Interviewer: What stands out on this target's surface?

Designer: A phenylalanine in the middle of a strand, its ring turned towards the binder and flanked by an isoleucine and a threonine. The target is a Coenzyme Q-binding protein COQ10 START domain-containing protein from the Bacteroidota/Chlorobiota group.

Interviewer: Here are the sequences, so we can use numbers.
Target: MGSPPRTLAAMTTIERTVRINAPIERVFHFHDDTRNLLKITPPNIKVTIESIGTPGLGYEAKLRIRQFGIFTMTWHVRITQYDDPHTMVDEQVSGPFRSWKQTRRFRTVDGATELTDIVEYDVPFGVLGSLANTLIIRNEVEKMFAYRQKRTKEILE
Starting design, a 74-residue minibinder: DKAIVRRFKKLAKKLLKEAKDLPEYEEFSKAANEAIAKFDSYLENGDENGGEISFDDLPDGRPLILLIAFAAAL

Folding the sequences together gives this model.
């Protein structure tokens, strides 16, 4: 055995796909408007918009997140890829994760739209962070995107 | 609510004890102690800054311990 492994255990990937019976342009452009993010956020996560830019490549948003009525933090994200109507990528500029990247891929399948969310993130603090991710954080992120996809389908169909 | 803040303060202190021998302790303890200071300020003067505790001034990844604490409190 050489050096202790320097694993990518802090880097987590979550992938989830939903089929939405709507044209690809509608599904893609639903995500252009940050106010629609509020419509698909689980109600136990209180989010308000501090600032938003113009849709497209380089678009930025600052979101204030409140938990338990007391604890607040700002999540600043930027669109780093924008290939209308097939791909939209946003990345954390600053916020709760060490890094965060969300890829949305859209394709037409049998007249409907298949939306795939690919979320890649890592958490800080080494072994402590990895344990917290395994026990709690990964499940909460998975639940959030399941809810978002369900709500998106409900709104667009 | 001061009760929730006391619970998170207890959790942060417990994690400080448990993390002492880990390589990440120096970075973690700085963030945890800053969070504890915010908790103590709230407990002493609860409506300062509109009755909220902001973590925007902590280092990158700063809310991880608090995300653990928030979820564990559920």

Designer: That phenylalanine is the target's F71. In the starting design, five binder residues pack against it: I4 and F8 from helix 1, F39 from helix 2, and I53 and F55 from the loop before helix 3. Around it, the target offers arginines R64 and R66 on one side and a greasy patch near F125 and L128 on the other.

Interviewer: How solid are the outcomes we discuss?

Designer: Every structure and every verdict here is computed; nobody has measured binding, so treat them all as predictions.

Interviewer: The first variant changes P to G at position 63, near the start of helix 3. What happens?

Designer: It is more likely to bind, by the model, and becomes the current lead. Yet P63 packs on the target's M73, and G63 hardly reaches it. The contacts don't explain the gain; perhaps glycine's flexibility lets the helix start settle.

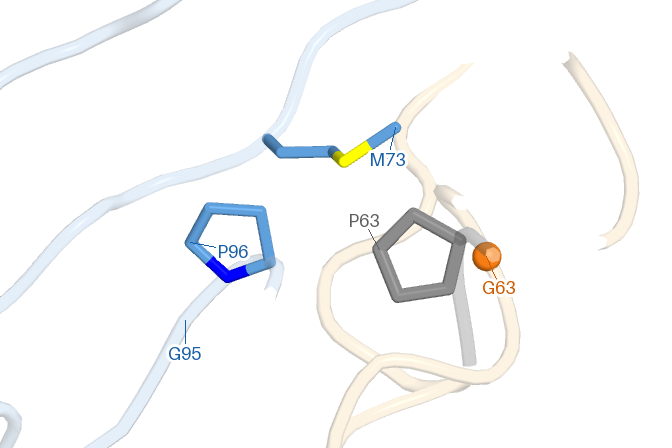
P to G at position 63, with the old side chain gray, the new one orange and the target's M73, G95 and P96 blue. In every panel, a dashed line is a polar contact in that particular model; the text counts only contacts that most of the models share.

Interviewer: Next, I to T at position 53, in the loop beside F71.

Designer: This replacement is predicted to be very harmful, so I53 stays. The backbone at 53 still hydrogen-bonds with the target's I70 and T72, but the side chain's packing on F71 is gone. Threonine is smaller and more polar, which probably suits a greasy ring poorly.

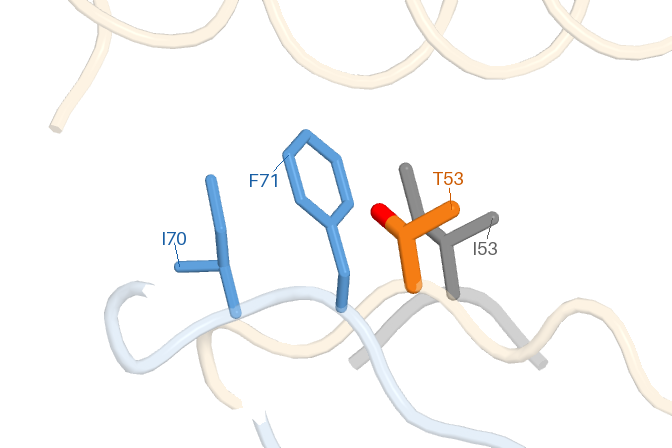
I to T at position 53, beside the target's I70 and F71.

Interviewer: And E to L at position 52, one residue earlier?

Designer: It is predicted to be harmless, with no real change either way, and the current lead keeps E52. The glutamate forms salt bridges with the target's R64 and R66 and packs on T72. Leucine gives up the charge pairing but packs on R66, I70 and T72, so greasy contact may make up for the lost charge.

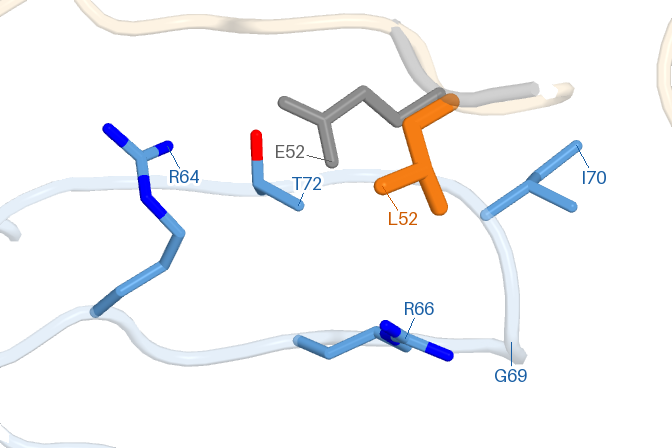
E to L at position 52, with the target's R64, R66, G69, I70 and T72.

Interviewer: The next variant makes two replacements: E to T at position 52 and I to F at position 53.

Designer: Together they are expected to make a weaker binder, and neither is kept. T52 loses both salt bridges and holds only T72. F53 keeps the backbone bonds and still packs on F71. The lost charge pairing may matter, but the pair can't be separated.

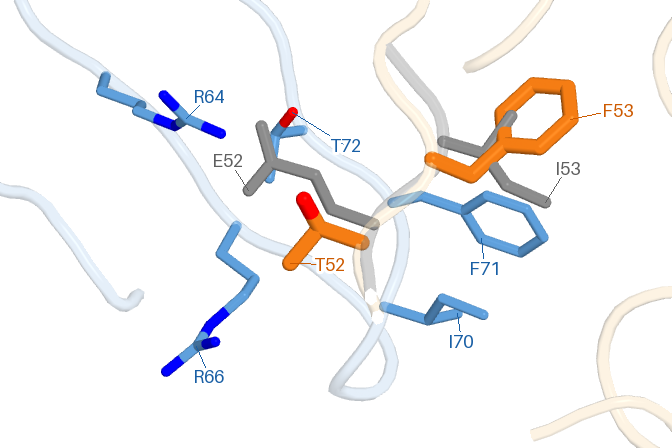
E to T at position 52 and I to F at position 53, near the target's R64, R66, I70, F71 and T72.

Interviewer: Now three in helix 3: L to P at position 58, G to A at position 61, and A to R at position 72.

Designer: The trio is predicted to boost binding, and all three replacements enter the current lead. R72 gains a hydrogen bond to the target's Q67 and a salt bridge with E140, where A72 has almost no contact. A61 packs on M73, G95 and P96, though a backbone bond between G61 and F97 disappears. Position 58 touches nothing before or after. The new charge pairing is a plausible help, but the whole pose shifts, so no single replacement earns the credit.

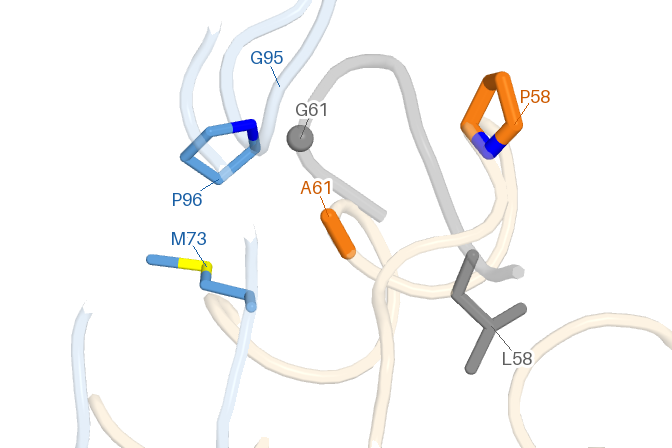
L to P at position 58 and G to A at position 61, with the old binder laid onto the new pose and the target's M73, G95 and P96 shown.

Interviewer: What about F to Y at position 39, in helix 2?

Designer: It is less likely to bind, by the model, and F39 stays. Both side chains pack on the target's F71, so the listed contacts don't account for the drop. The added hydroxyl may simply be unwelcome in greasy surroundings.

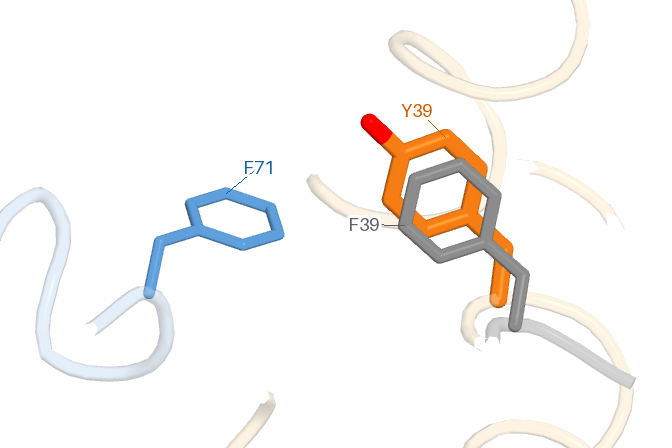
F to Y at position 39, facing the target's F71.

Interviewer: A to L at position 69, in helix 3?

Designer: That is predicted to diminish binding, so A69 remains. Alanine packs on the target's I137; leucine packs on Q67 instead. Nearby, A61 loses its contacts with M73, G95 and P96, while R62 gains a hydrogen bond to S94. The bulkier side chain may push the helix out of place.

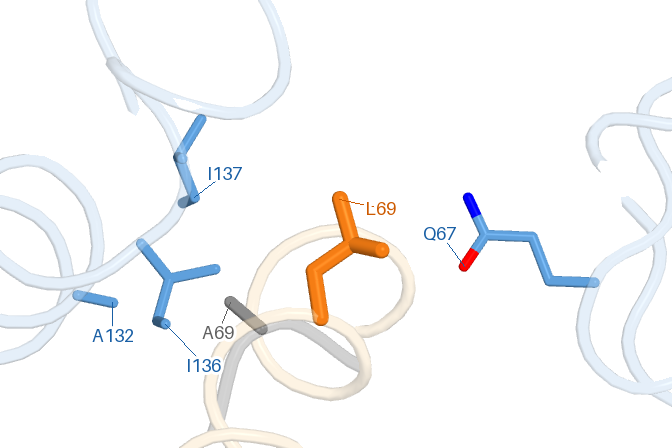
A to L at position 69, with the target's Q67, A132, I136 and I137.

Interviewer: Another set of three: F to Y at position 39, A to R at position 61, and I to L at position 65.

Designer: The variant is expected to be a weaker binder, and the current lead is unchanged. R61 adds hydrogen bonds to S94 and to the backbone of T74 on the target, but no longer touches P96. L65 keeps P96, F97 and I137 but loses P124. Y39 still packs on F71. Since that tyrosine also scores worse alone, it may contribute here, though the other two aren't cleared.

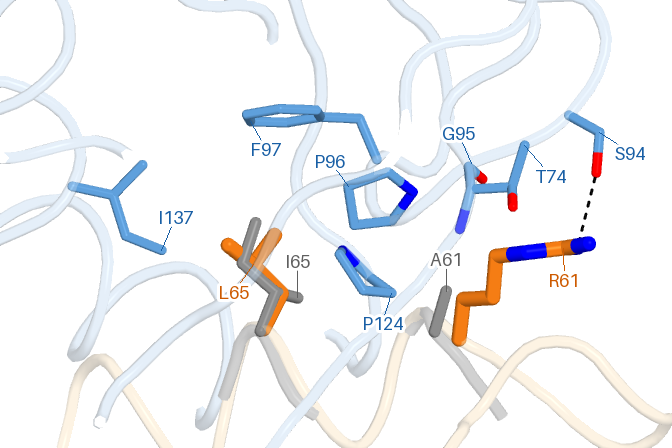
A to R at position 61 and I to L at position 65, near the target's T74, S94, G95, P96, F97, P124 and I137.

Interviewer: D to N at position 1, A to G at position 61, and R to Q at position 62?

Designer: Binding is predicted to stay about the same, and none of them is carried forward. N1 packs on the target's I70, which D1 barely reaches. G61 loses most of alanine's packing on M73, G95 and P96. Q62 keeps R62's contacts with P96, P124 and F125, and adds F97 with a hydrogen bond to its backbone. Small gains and losses may cancel.

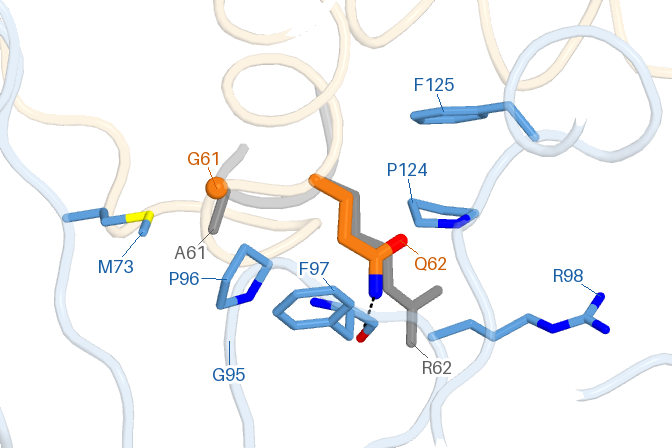
A to G at position 61 and R to Q at position 62, with the target's M73, G95, P96, F97, R98, P124 and F125.

Interviewer: E to G at position 24, in helix 2, with R to V at position 72.

Designer: The pair is predicted to be harmful, so E24 and R72 stay. E24's side chain hydrogen-bonds to the backbone of the target's V127 and L128; glycine has no side chain to do that. V72 packs on F68 but loses the bond to Q67 and the salt bridge with E140. Losing polar partners at both ends is a likely cause, but the pose also shifts and the shares are unknown.

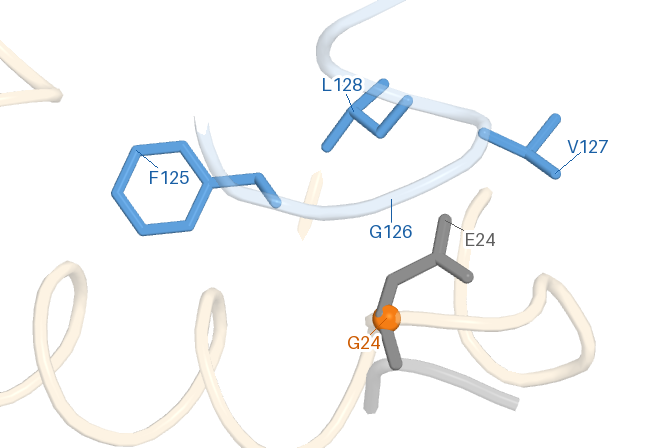
E to G at position 24, by the target's F125, G126, V127 and L128.

Interviewer: I to F at position 53 and I to M at position 65?

Designer: This variant is far less likely to bind, by the model, and is dropped. F53 keeps its backbone bonds and F71 but loses I70. M65 leaves the target's P96, F97, P124 and I137 for Q67, F71, T72 and M73. Methionine's long, flexible chain may fill the original pocket poorly, but either replacement could be to blame.

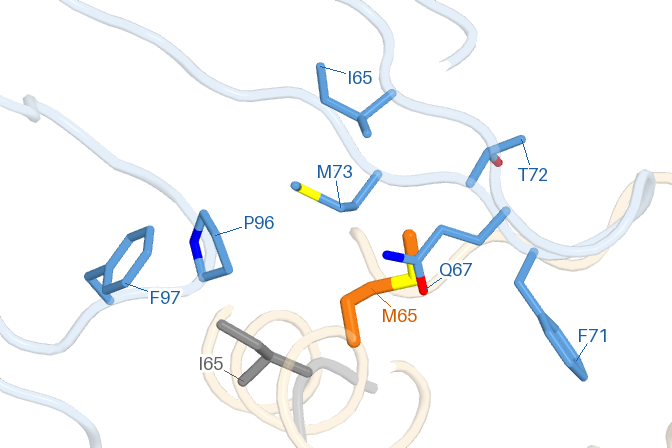
I to M at position 65, with nearby target residues including Q67, F71, T72, M73, P96 and F97.

Interviewer: Three more: E to D at position 24, R to E at position 62, and F to Y at position 70.

Designer: They are predicted to be harmless as a set, and the current lead stands. D24 is shorter and loses the hydrogen bonds to V127 and L128. E62 gains a salt bridge with the target's R98, and Y70 gains a hydrogen bond to the backbone of L128 while losing contact with L135. The new polar contacts may offset the lost ones.

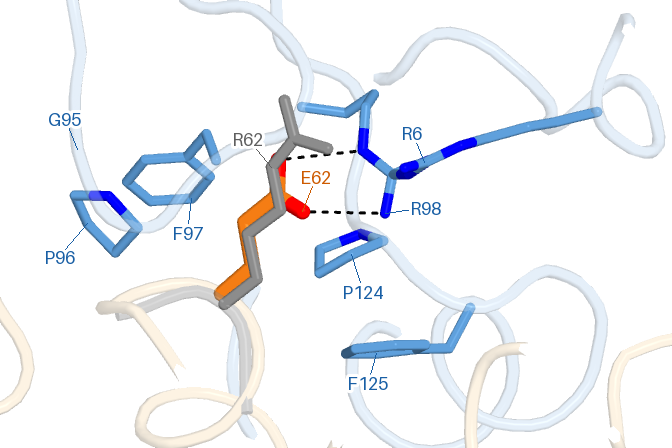
R to E at position 62, near the target's R6, G95, P96, F97, R98, P124 and F125.

Interviewer: I to G at position 4, in helix 1, and E to W at position 24?

Designer: Together they are predicted to diminish binding severely, and neither is kept. I4 packs on the target's I70 and F71; G4 touches nothing. W24 still packs on F125 and G126 but loses the hydrogen bonds to V127 and L128. Both losses plausibly hurt, in unknown proportion.

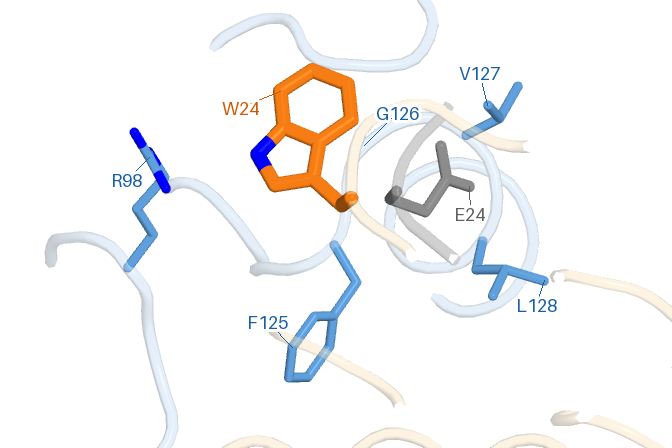
E to W at position 24, with the target's R98, F125, G126, V127 and L128.

Interviewer: I to L at position 65 and L to Q at position 74, the last residue?

Designer: The model expects a stronger binder, and both replacements join the current lead. L65 touches the same target residues as I65: P96, F97, P124 and I137. Position 74 has no steady contact either way. Elsewhere, S54 gains a hydrogen bond to T72 and L66 reaches G129, while a few contacts with M73 and G95 drop out. None of this clearly explains the gain.

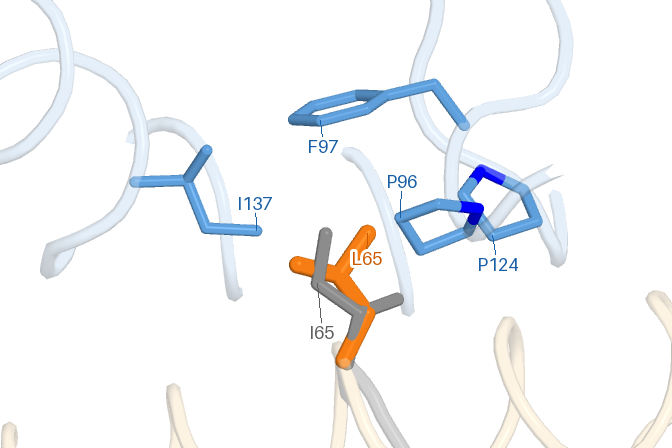
I to L at position 65, against the target's P96, F97, P124 and I137.

Interviewer: S to T at position 54 and I to V at position 68?

Designer: Predicted binding is essentially level, so S54 and I68 remain. T54 keeps the hydrogen bond to the target's T72, and V68 still packs on Q67 and F68. Both are close chemical matches, which fits the flat result.

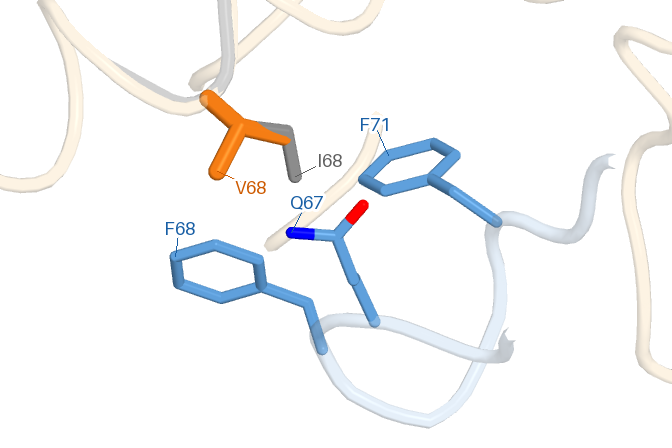
I to V at position 68, beside the target's Q67, F68 and F71.

Interviewer: I to V at position 53, D to E at position 56, and L to I at position 64?

Designer: That variant is expected to be a weaker binder, and it is not adopted. V53 keeps all of I53's contacts, and I64 adds M73 to F71. E56 is where contact disappears: D56 has a salt bridge with the target's R64 and hydrogen bonds to T74, and the longer glutamate loses them. That is the likeliest reason, though the three aren't tested apart.

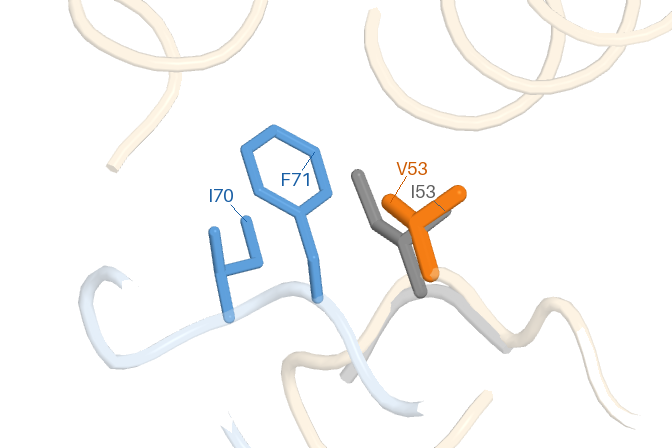
I to V at position 53, with the target's I70 and F71.

Interviewer: So which design ends up best?

Designer: The one carrying G63, P58, A61, R72, L65 and Q74. It is predicted to bind far better than the starting design.
Final design: DKAIVRRFKKLAKKLLKEAKDLPEYEEFSKAANEAIAKFDSYLENGDENGGEISFDDPPDARGLLLLIAFARAQ

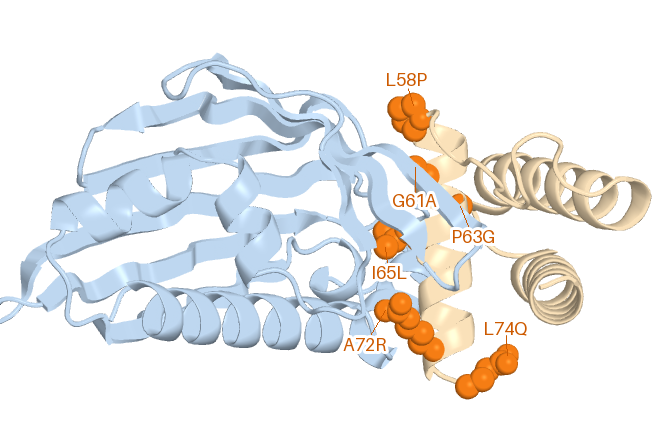
The whole final complex, with the target pale blue, the binder pale orange and the side chains that differ from the start shown as orange spheres.

Interviewer: What does this target want from a binder?

Designer: The predictions favor a greasy cluster around the target's F71: I4, F8, F39, I53 and F55. Position 53 wants a greasy side chain, and isoleucine is the safest choice: threonine alone is strongly disfavored, and phenylalanine appears only in losing pairs. Position 39 favors phenylalanine over tyrosine.

Around that core, charge should match the target. D56 faces R64 and T74, and R72 faces Q67 and E140; variants that lose those contacts do worse, though always alongside other changes. E52 pairs with R64 and R66, yet leucine does as well there. E24 holds the backbone at V127 and L128; glycine and tryptophan there appear only in losing pairs, while aspartate sits in a neutral set.

On helix 3, position 69 favors small alanine over leucine. Position 65 favors a greasy side chain facing P96, F97, P124 and I137; leucine is in the final design, though it also appears in one losing set. Positions 62 and 68 look tolerant of the changes tried. Avoid polar groups against F71, extra bulk at 69, and giving up charged partners without something in return.